# Nanobody variants against a metallopeptidase family protein

A phenylalanine on an accessible strand, beside a helix, marked the centre of the site on this target, a metallopeptidase family protein from Bacteria candidate phyla. All structures and effects on binding here were computed rather than measured, and may be mistaken.

Target sequence: MDHKDFETLIADAVNSLPQSIRDKIRNVAFLVDENTMGNLLGLYHGVPNTHKPLYHPFLPDTITIYRKTIEQEARSAGEQLEKVVKRVVWHEIGHHLGFGEKKIRELEKKWAKEERI

Starting nanobody: EVQLVESGGGVVQPGGSLRLSCAASGFSISNDILYWYRQAAGIERELIASIDSDGITYYVDSVKGRFTISRDNSENTMYLQMNSLRAEDTGLYYCASYKPIGPDVGASMFYWGQGTLVTVSS

A model of the two together, with the target as the first chain:
Amino acid sequence: MDHKDFETLIADAVNSLPQSIRDKIRNVAFLVDENTMGNLLGLYHGVPNTHKPLYHPFLPDTITIYRKTIEQEARSAGEQLEKVVKRVVWHEIGHHLGFGEKKIRELEKKWAKEERI
Amino acid sequence: EVQLVESGGGVVQPGGSLRLSCAASGFSISNDILYWYRQAAGIERELIASIDSDGITYYVDSVKGRFTISRDNSENTMYLQMNSLRAEDTGLYYCASYKPIGPDVGASMFYWGQGTLVTVSS
């Protein structure tokens, strides 16, 4: 899968979230990294917006998506690439929204029931 | 393939000038917010300039008045004109593009170039 198709999977994953969740996403940038960082599938980097100047052209919170690691995970698990990408994207958006790991897993199940098609 | 490729870096004396280019391929920059970052040895990348799709610019204080960011959407290219260069301007210069994912969500795809090295030395 080329880089353009992978970005489409990320965009589709974000756009598949319930409207109420999409409305809460603020100033997030997705980066696709062609290199690996151990076994990481995704990585959220963010600073609370209350610590940023209101007028500064901000550095957005970033979600790094490690393409090669995700592709290997999909192959190893026998899982469709789209599903792995969605799971990782949703998980990292959970971090953007300020939730811990246990709560993110609960929310992913709820979001899957309310998924926008 | 989606790429940003920087060029124009090199070695220059203090007080000299360089013009950096950032060429995009595989996507259009016309609606993107474009950035220049730099990274000196041992320091995290820092934003130095930006230009939005309407041409509104921002510069950090350390480069204001010396650097000029510009874009040419017809060439799918962004530029950084660097004048009055100083030793502290030495570093790896990256361009970046933020492409919105959709009109009703606060998320974008982020693209980095590989960087072009600028060395200011006597």
């Amino acid at each position: 899968m080329d880089h353009k198709d992978f970005e489409t999977l990320i965009a589709d994953a974000v756009n598949s979230l319930p409207q109420s969740i999409r409305d809460k996403i603020r100033n997030v940038a997705f980066l696709v990294d062609e290199n690996t960082m151990g076994n990481l599938l995704g990585l959220y980097h963010g600073v609370p917006n209350t610590h940023k100047p209101l007028y500064h052209p901000f550095l957005p919170d970033t979600i790094t998506i490690y393409r090669k690691t995700i592709e290997q995970e999909a192959r190893s698990a026998g899982e469709q690439l789209e599903k792995v990408v969605k799971r990782v994207v949703w998980h990292e958006i959970g971090h953007h929204l300020g939730f811990g790991e246990k709560k993110i897993r609960e929310l992913e199940k709820k979001w899957a029931k309310e998924e926008r098609i | 393939e989606v790429q940003l490729v920087e060029s124009g870096g090199g070695v220059v004396q203090p007080g000299g000038s360089l013009r950096l280019s950032c060429a995009a391929s595989g996507f259009s920059i016309s609606n993107d917010i474009l950035y220049w970052y730099r990274q000196a040895a041992g320091i995290e990348r820092e934003l130095i300039a930006s230009i939005d799709s309407d041409g509104i610019t921002y510069y950090v204080d350390s480069v204001k008045g010396r650097f000029t960011i510009s874009r040419d959407n017809s060439e799918n290219t962004m530029y950084l004109q660097m004048n009055s260069l100083r030793a502290e301007d030495t570093g790896l210069y990256y361009c970046a593009s933020y492409k919105p994912i959709g009109p009703d969500v606060g998320a974008s795809m982020f693209y980095w170039g590989q960087g072009t090295l600028v060395t200011v030395s006597s």

Numbering runs sequentially along each chain, with no antibody scheme. In the starting model, the binder's CDR3 loop lay along the strand carrying that phenylalanine, F30. Binder G106, S108 and F110 made backbone hydrogen bonds to target N27, V28 and F30, while binder I101, V105, M109 and Y111 reached the neighbouring helical surface. Each step was compared with the template, the best design up to that point.

## 1. F110R

F110R, in CDR3, ranked worse than the start. The phenylalanine had rested against target A29 and L31 while its backbone bonded to target F30. With arginine, the binder could not be placed reliably. A charged side chain probably suited this nonpolar patch poorly, and the template stayed as it was.

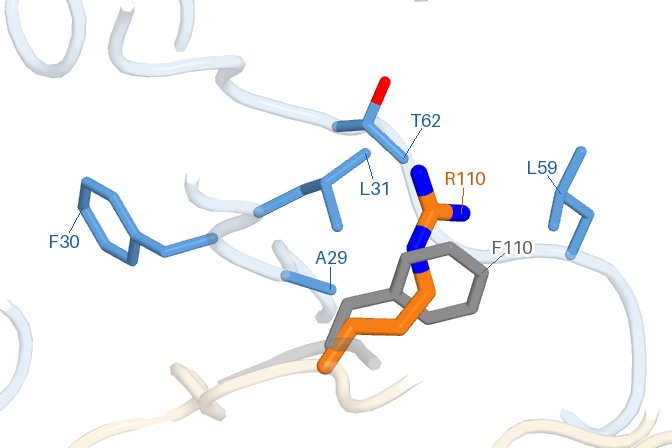
F110R near target A29, F30 and L31, with the old side chain in gray, the new one in orange and target residues in blue. Each close-up shows one of several predicted models, with close polar atoms joined by dashes; some don't hold up in repeat predictions, and the text doesn't count them.

## 2. Y35F/S108R

Y35F/S108R was predicted to be harmful and was dropped. Binder Y35, in CDR1, had no consistent contact, whereas S108, in CDR3, had paired through its backbone with target V28 and F30. The variant gave no trustworthy complex. A bulky arginine may have disturbed the strand pairing, but the two effects could not be separated.

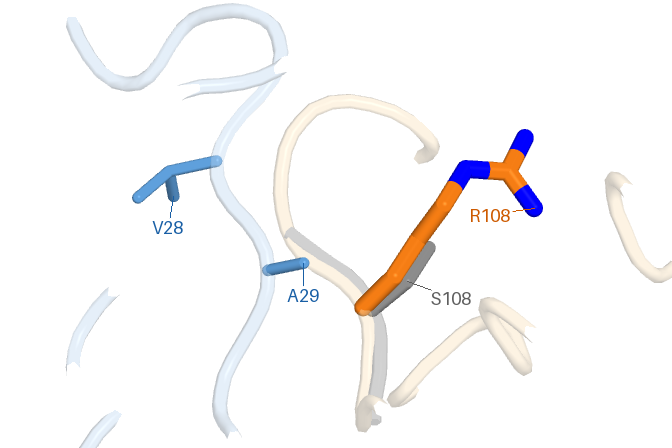
S108R beside target V28 and A29.

## 3. S108I/F110Y

S108I/F110Y also ranked worse, leaving the start as the template. Both CDR3 positions had bonded to the backbone of target F30, and the new binding arrangement was uncertain. Isoleucine adds a branch close to the backbone, and tyrosine would bring a hydroxyl toward target A29 and L31. Either might have been responsible.

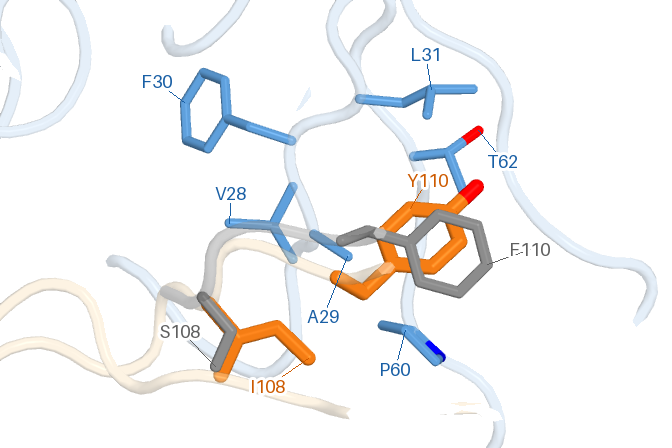
S108I/F110Y along target V28, A29, F30 and L31.

## 4. Y58I/F110L

With Y58I/F110L, the modelled interface improved. In CDR2, the isoleucine settled against target F58, where the tyrosine had found no lasting partner. In CDR3, the leucine kept the contact with target A29 and the backbone bond to F30, but no longer reached L31. The added hydrophobic contact or an easier fit along the strand could explain the gain. Both changes entered the template.

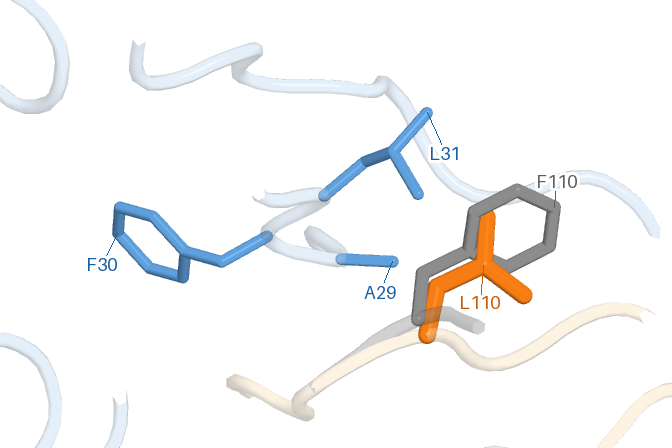
F110L beside target A29, F30 and L31.

## 5. G102T/L110D

G102T/L110D, both in CDR3, was predicted to be strongly deleterious and was discarded. The glycine had only grazed target N15, while the leucine had covered target A29. No dependable placement emerged for the variant. The cost of burying aspartate's charge was a plausible cause, in line with step 1, although the threonine may have contributed.

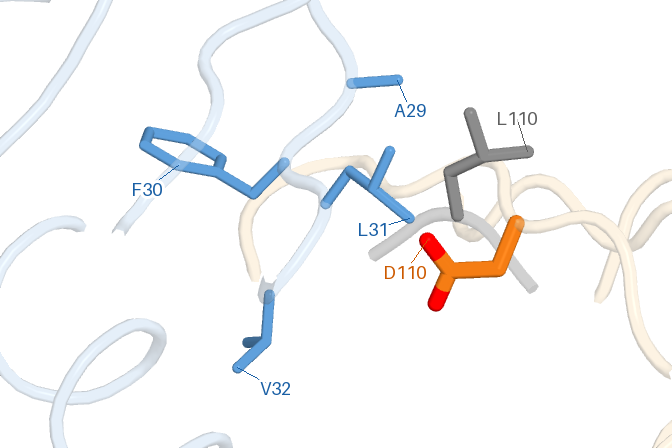
L110D, with the variant laid onto the template's pose, near target A29, F30, L31 and V32.

## 6. Y35G/S50V

Y35G/S50V was predicted to be neutral. In this template, binder Y35 leaned on target F58, and glycine removed that contact. Meanwhile, valine in CDR2 packed against the same ring, which the serine had hardly reached. One contact may have compensated for the other, and neither change was kept.

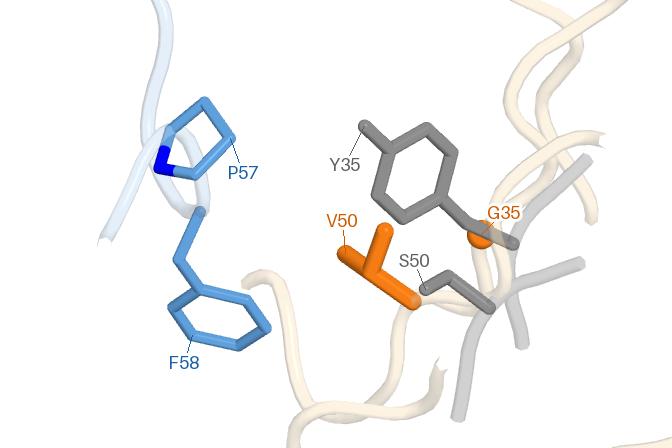
Y35G/S50V near target P57 and F58.

## 7. Y35F

On its own, Y35F ranked about level with the template and was not adopted. Removing the hydroxyl reduced this CDR1 residue's packing against target F58 to a light touch, at no evident cost. That made S108R the likelier cause of the loss in step 2, though the template had since changed.

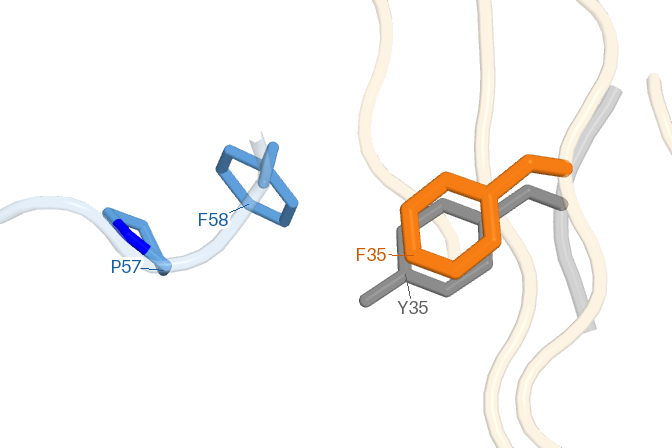
Y35F near target P57 and F58.

## 8. S50D/V105A

The modelled interface deteriorated with S50D/V105A, so the template stood. Binder V105, in CDR3, had nestled among target V14, R22 and I25, and alanine held none of those contacts. The aspartate in CDR2 lost the serine's faint contact with target F58. Lost hydrophobic packing seemed the simplest explanation, but the new charge was not tested alone.

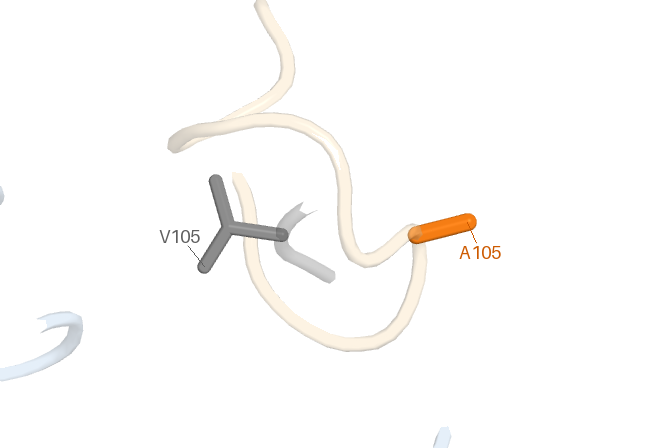
V105A, with the old binder laid onto the new pose and no target residue near enough to draw.

## 9. Y111K

Y111K, at the end of CDR3, was predicted to be harmless. The tyrosine had packed against target E7 and hydrogen-bonded to it. Lysine formed a salt bridge instead, and binder A107 gained contact with target F30. The two ways of engaging the glutamate appeared comparable, and the template kept tyrosine.

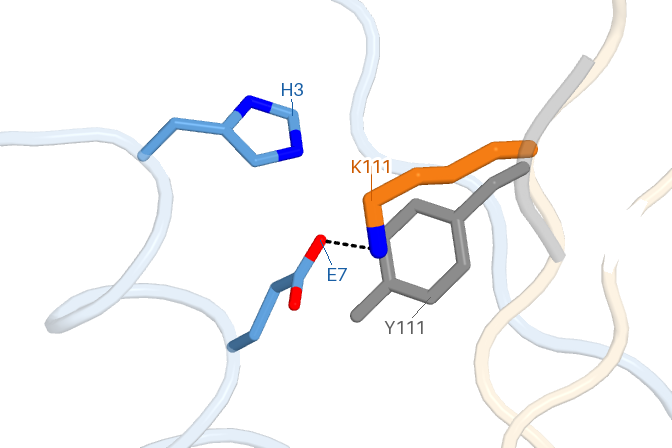
Y111K with target H3 and E7.

## 10. I101M

I101M left the ranking essentially unchanged and was not carried forward. At this CDR3 position, methionine reproduced isoleucine's packing against target A11, V14 and F30, along with its backbone hydrogen bond to target N15. The surface between helix and strand seemed to accept more than one hydrophobic shape.

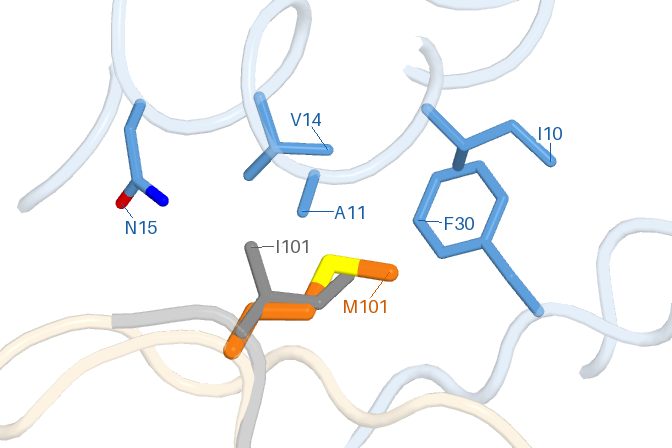
I101M among target A11, V14, N15 and F30.

## 11. M109I

For M109I, also in CDR3, the prediction was neutral. The shorter, branched side chain still met target E7 and I10 but lost methionine's contact with target F30. Reaching that ring from this position was apparently dispensable. Methionine stayed in the template.

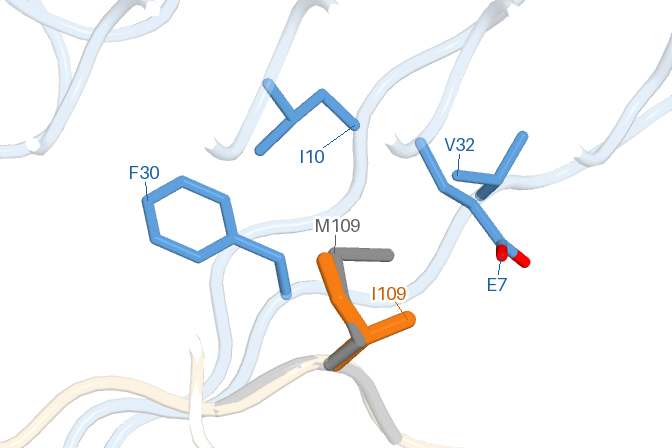
M109I near target E7, I10, F30 and V32.

## 12. S50F

S50F ranked no better or worse than the template and was set aside. The CDR2 serine had just brushed target F58. Despite its size, phenylalanine found no stable contact, and binder L47 lost its packing against that same target residue. Placing a second aromatic ring nearby was not enough to produce stacking.

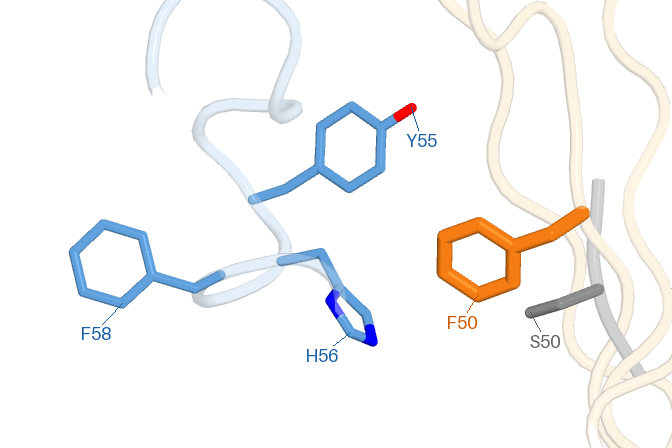
S50F with target Y55, H56 and F58.

## 13. Y98L/G102V

Y98L/G102V, both in CDR3, was predicted to be beneficial and became the template. The leucine retained contact with target P60 but gave up A29. Where glycine had merely skimmed target N15, valine lay against A11, V14 and N15 of the helix.

Neighbouring contacts shifted too. Binder K99 gained packing and a salt bridge with target E7, and binder I101 also reached that glutamate. Binder Y111 stopped packing against it, and binder I101 and V105 lost target V14. Fuller coverage of the helix may have outweighed these losses, but neither change was isolated.

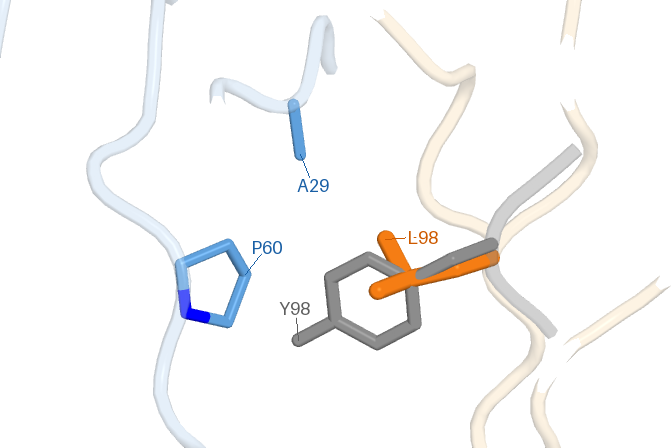
Y98L beside target A29 and P60.

## 14. S108G

S108G ranked worse, and serine was retained. The backbone bonds to target V28 and F30 survived, but packing moved around them. Binder L98 traded target P60 for A29, binder L110 gained target A29, and binder I101 regained target V14. Binder K99 and I101 both stopped packing against target E7. Glycine's flexibility may have loosened CDR3, a cost that its own unchanged contacts would not reveal.

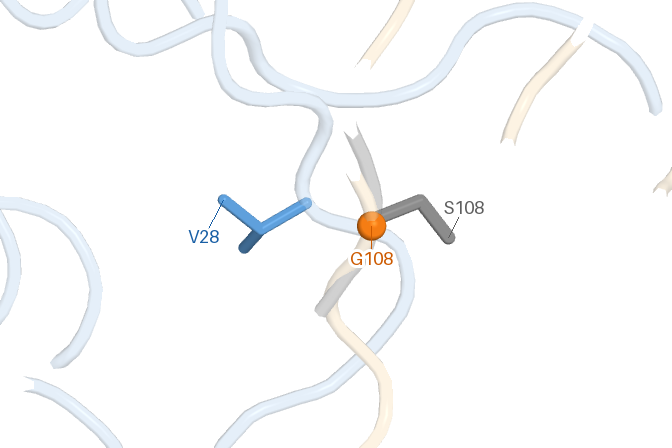
S108G next to target V28.

## 15. I101L/S108N

Together, I101L/S108N was predicted to be neutral. The leucine kept target A11 and exchanged E7 for I10 and F30. The asparagine preserved the strand pairing, added a hydrogen bond to the backbone of target V28 and touched A29. However, binder G106 lost its backbone bond to target N27, and binder K99 and M109 lost packing against target E7 and I10, respectively. Gains and losses seemed to cancel, and the template was unchanged.

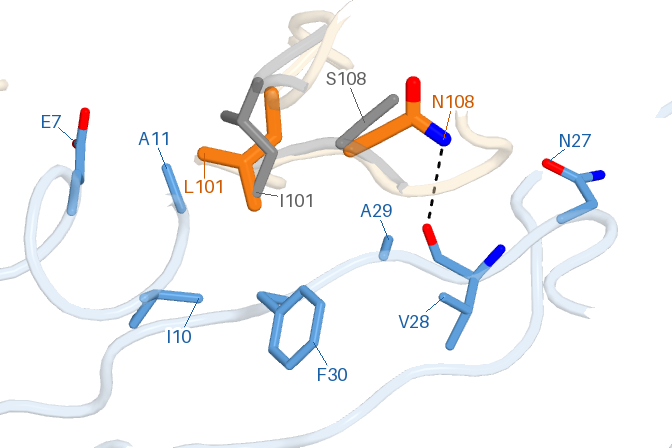
I101L/S108N with target E7, I10, A11, V28, A29 and F30.

## 16. I58E

I58E, in CDR2, was predicted to be helpful and joined the template. By this stage the isoleucine no longer held a steady contact, and glutamate made only glancing contact with target Y55 and P57. These contacts did not explain the gain. A charged side chain may simply have suited a position that now lay mostly clear of the target.

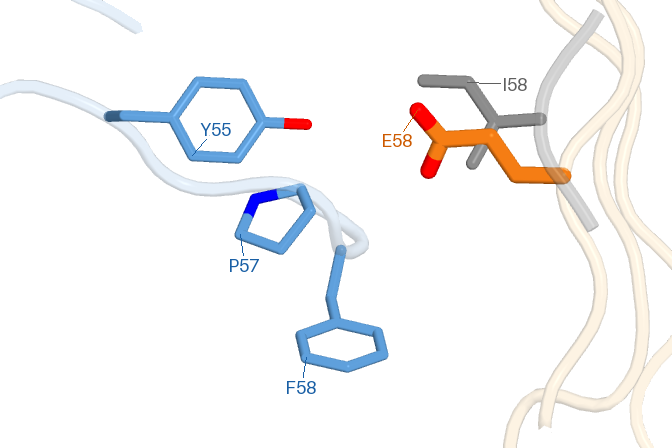
Binder change I58E near target Y55, P57 and F58.

## 17. K99R/L110R

The modelled interface deteriorated sharply with K99R/L110R, and both CDR3 changes were rejected. Binder R99 kept the salt bridge to target E7 but lost lysine's packing there. Binder R110 kept the backbone bond to target F30 but lost leucine's contact with target L59, as did binder Y35. Steps 1 and 5 pointed toward charge at position 110 as the cause, although K99R could have shared in it.

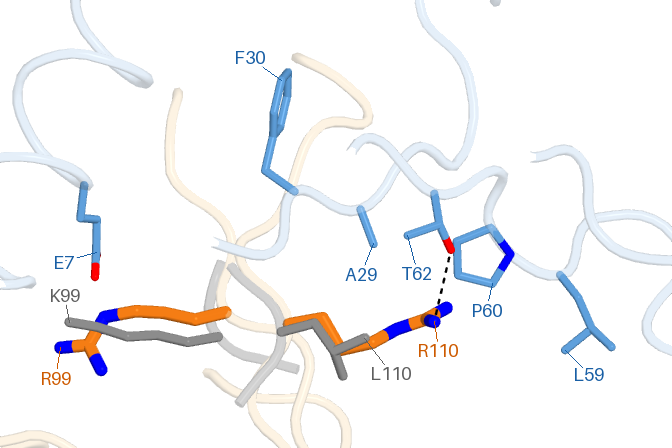
K99R/L110R with target E7, A29, F30, L59 and P60.

## The final design and what the target favors

The best design came from step 16 and ranked far better than the start, with a confidently predicted interface. Relative to the start, it carried Y58E/Y98L/G102V/F110L.

Final nanobody: EVQLVESGGGVVQPGGSLRLSCAASGFSISNDILYWYRQAAGIERELIASIDSDGITEYVDSVKGRFTISRDNSENTMYLQMNSLRAEDTGLYYCASLKPIVPDVGASMLYWGQGTLVTVSS

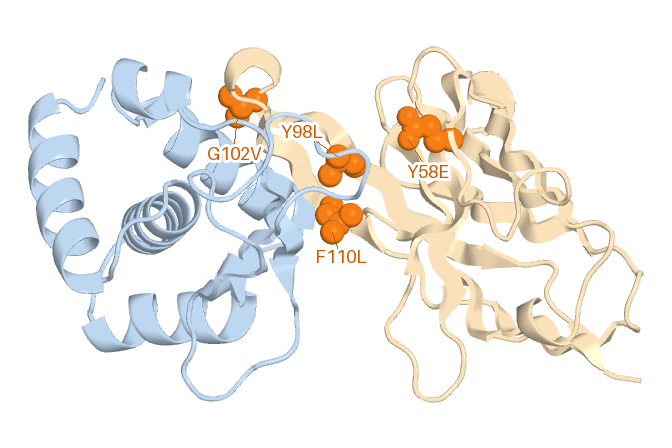
The final complex, with the target in pale blue, the binder in pale orange and side chains that differ from the start as orange spheres.

The predictions favored a CDR3 that paired with the target's strand, joining the backbones of binder G106, S108 and L110 to target V28 and F30. Hydrophobic side chains at binder positions 101, 102, 105 and 109 covered the adjacent helical surface, with some freedom of shape at 101 and 109. Target E7 was met by a salt bridge from binder K99 and a hydrogen bond from binder Y111, where lysine was also tolerated. At the target's loop, L59 was surrounded by binder Y35, Y37, L110 and W112, and target P60 met binder L98. At the periphery, binder position 58 ultimately favored glutamate over isoleucine.

The predictions argued most consistently against charge at binder position 110, where leucine appeared in every improved template. Position 108 accommodated serine or asparagine and disfavored glycine. Arginine or isoleucine there, and a shortened side chain at 105, also looked best avoided, though each was seen only alongside another change.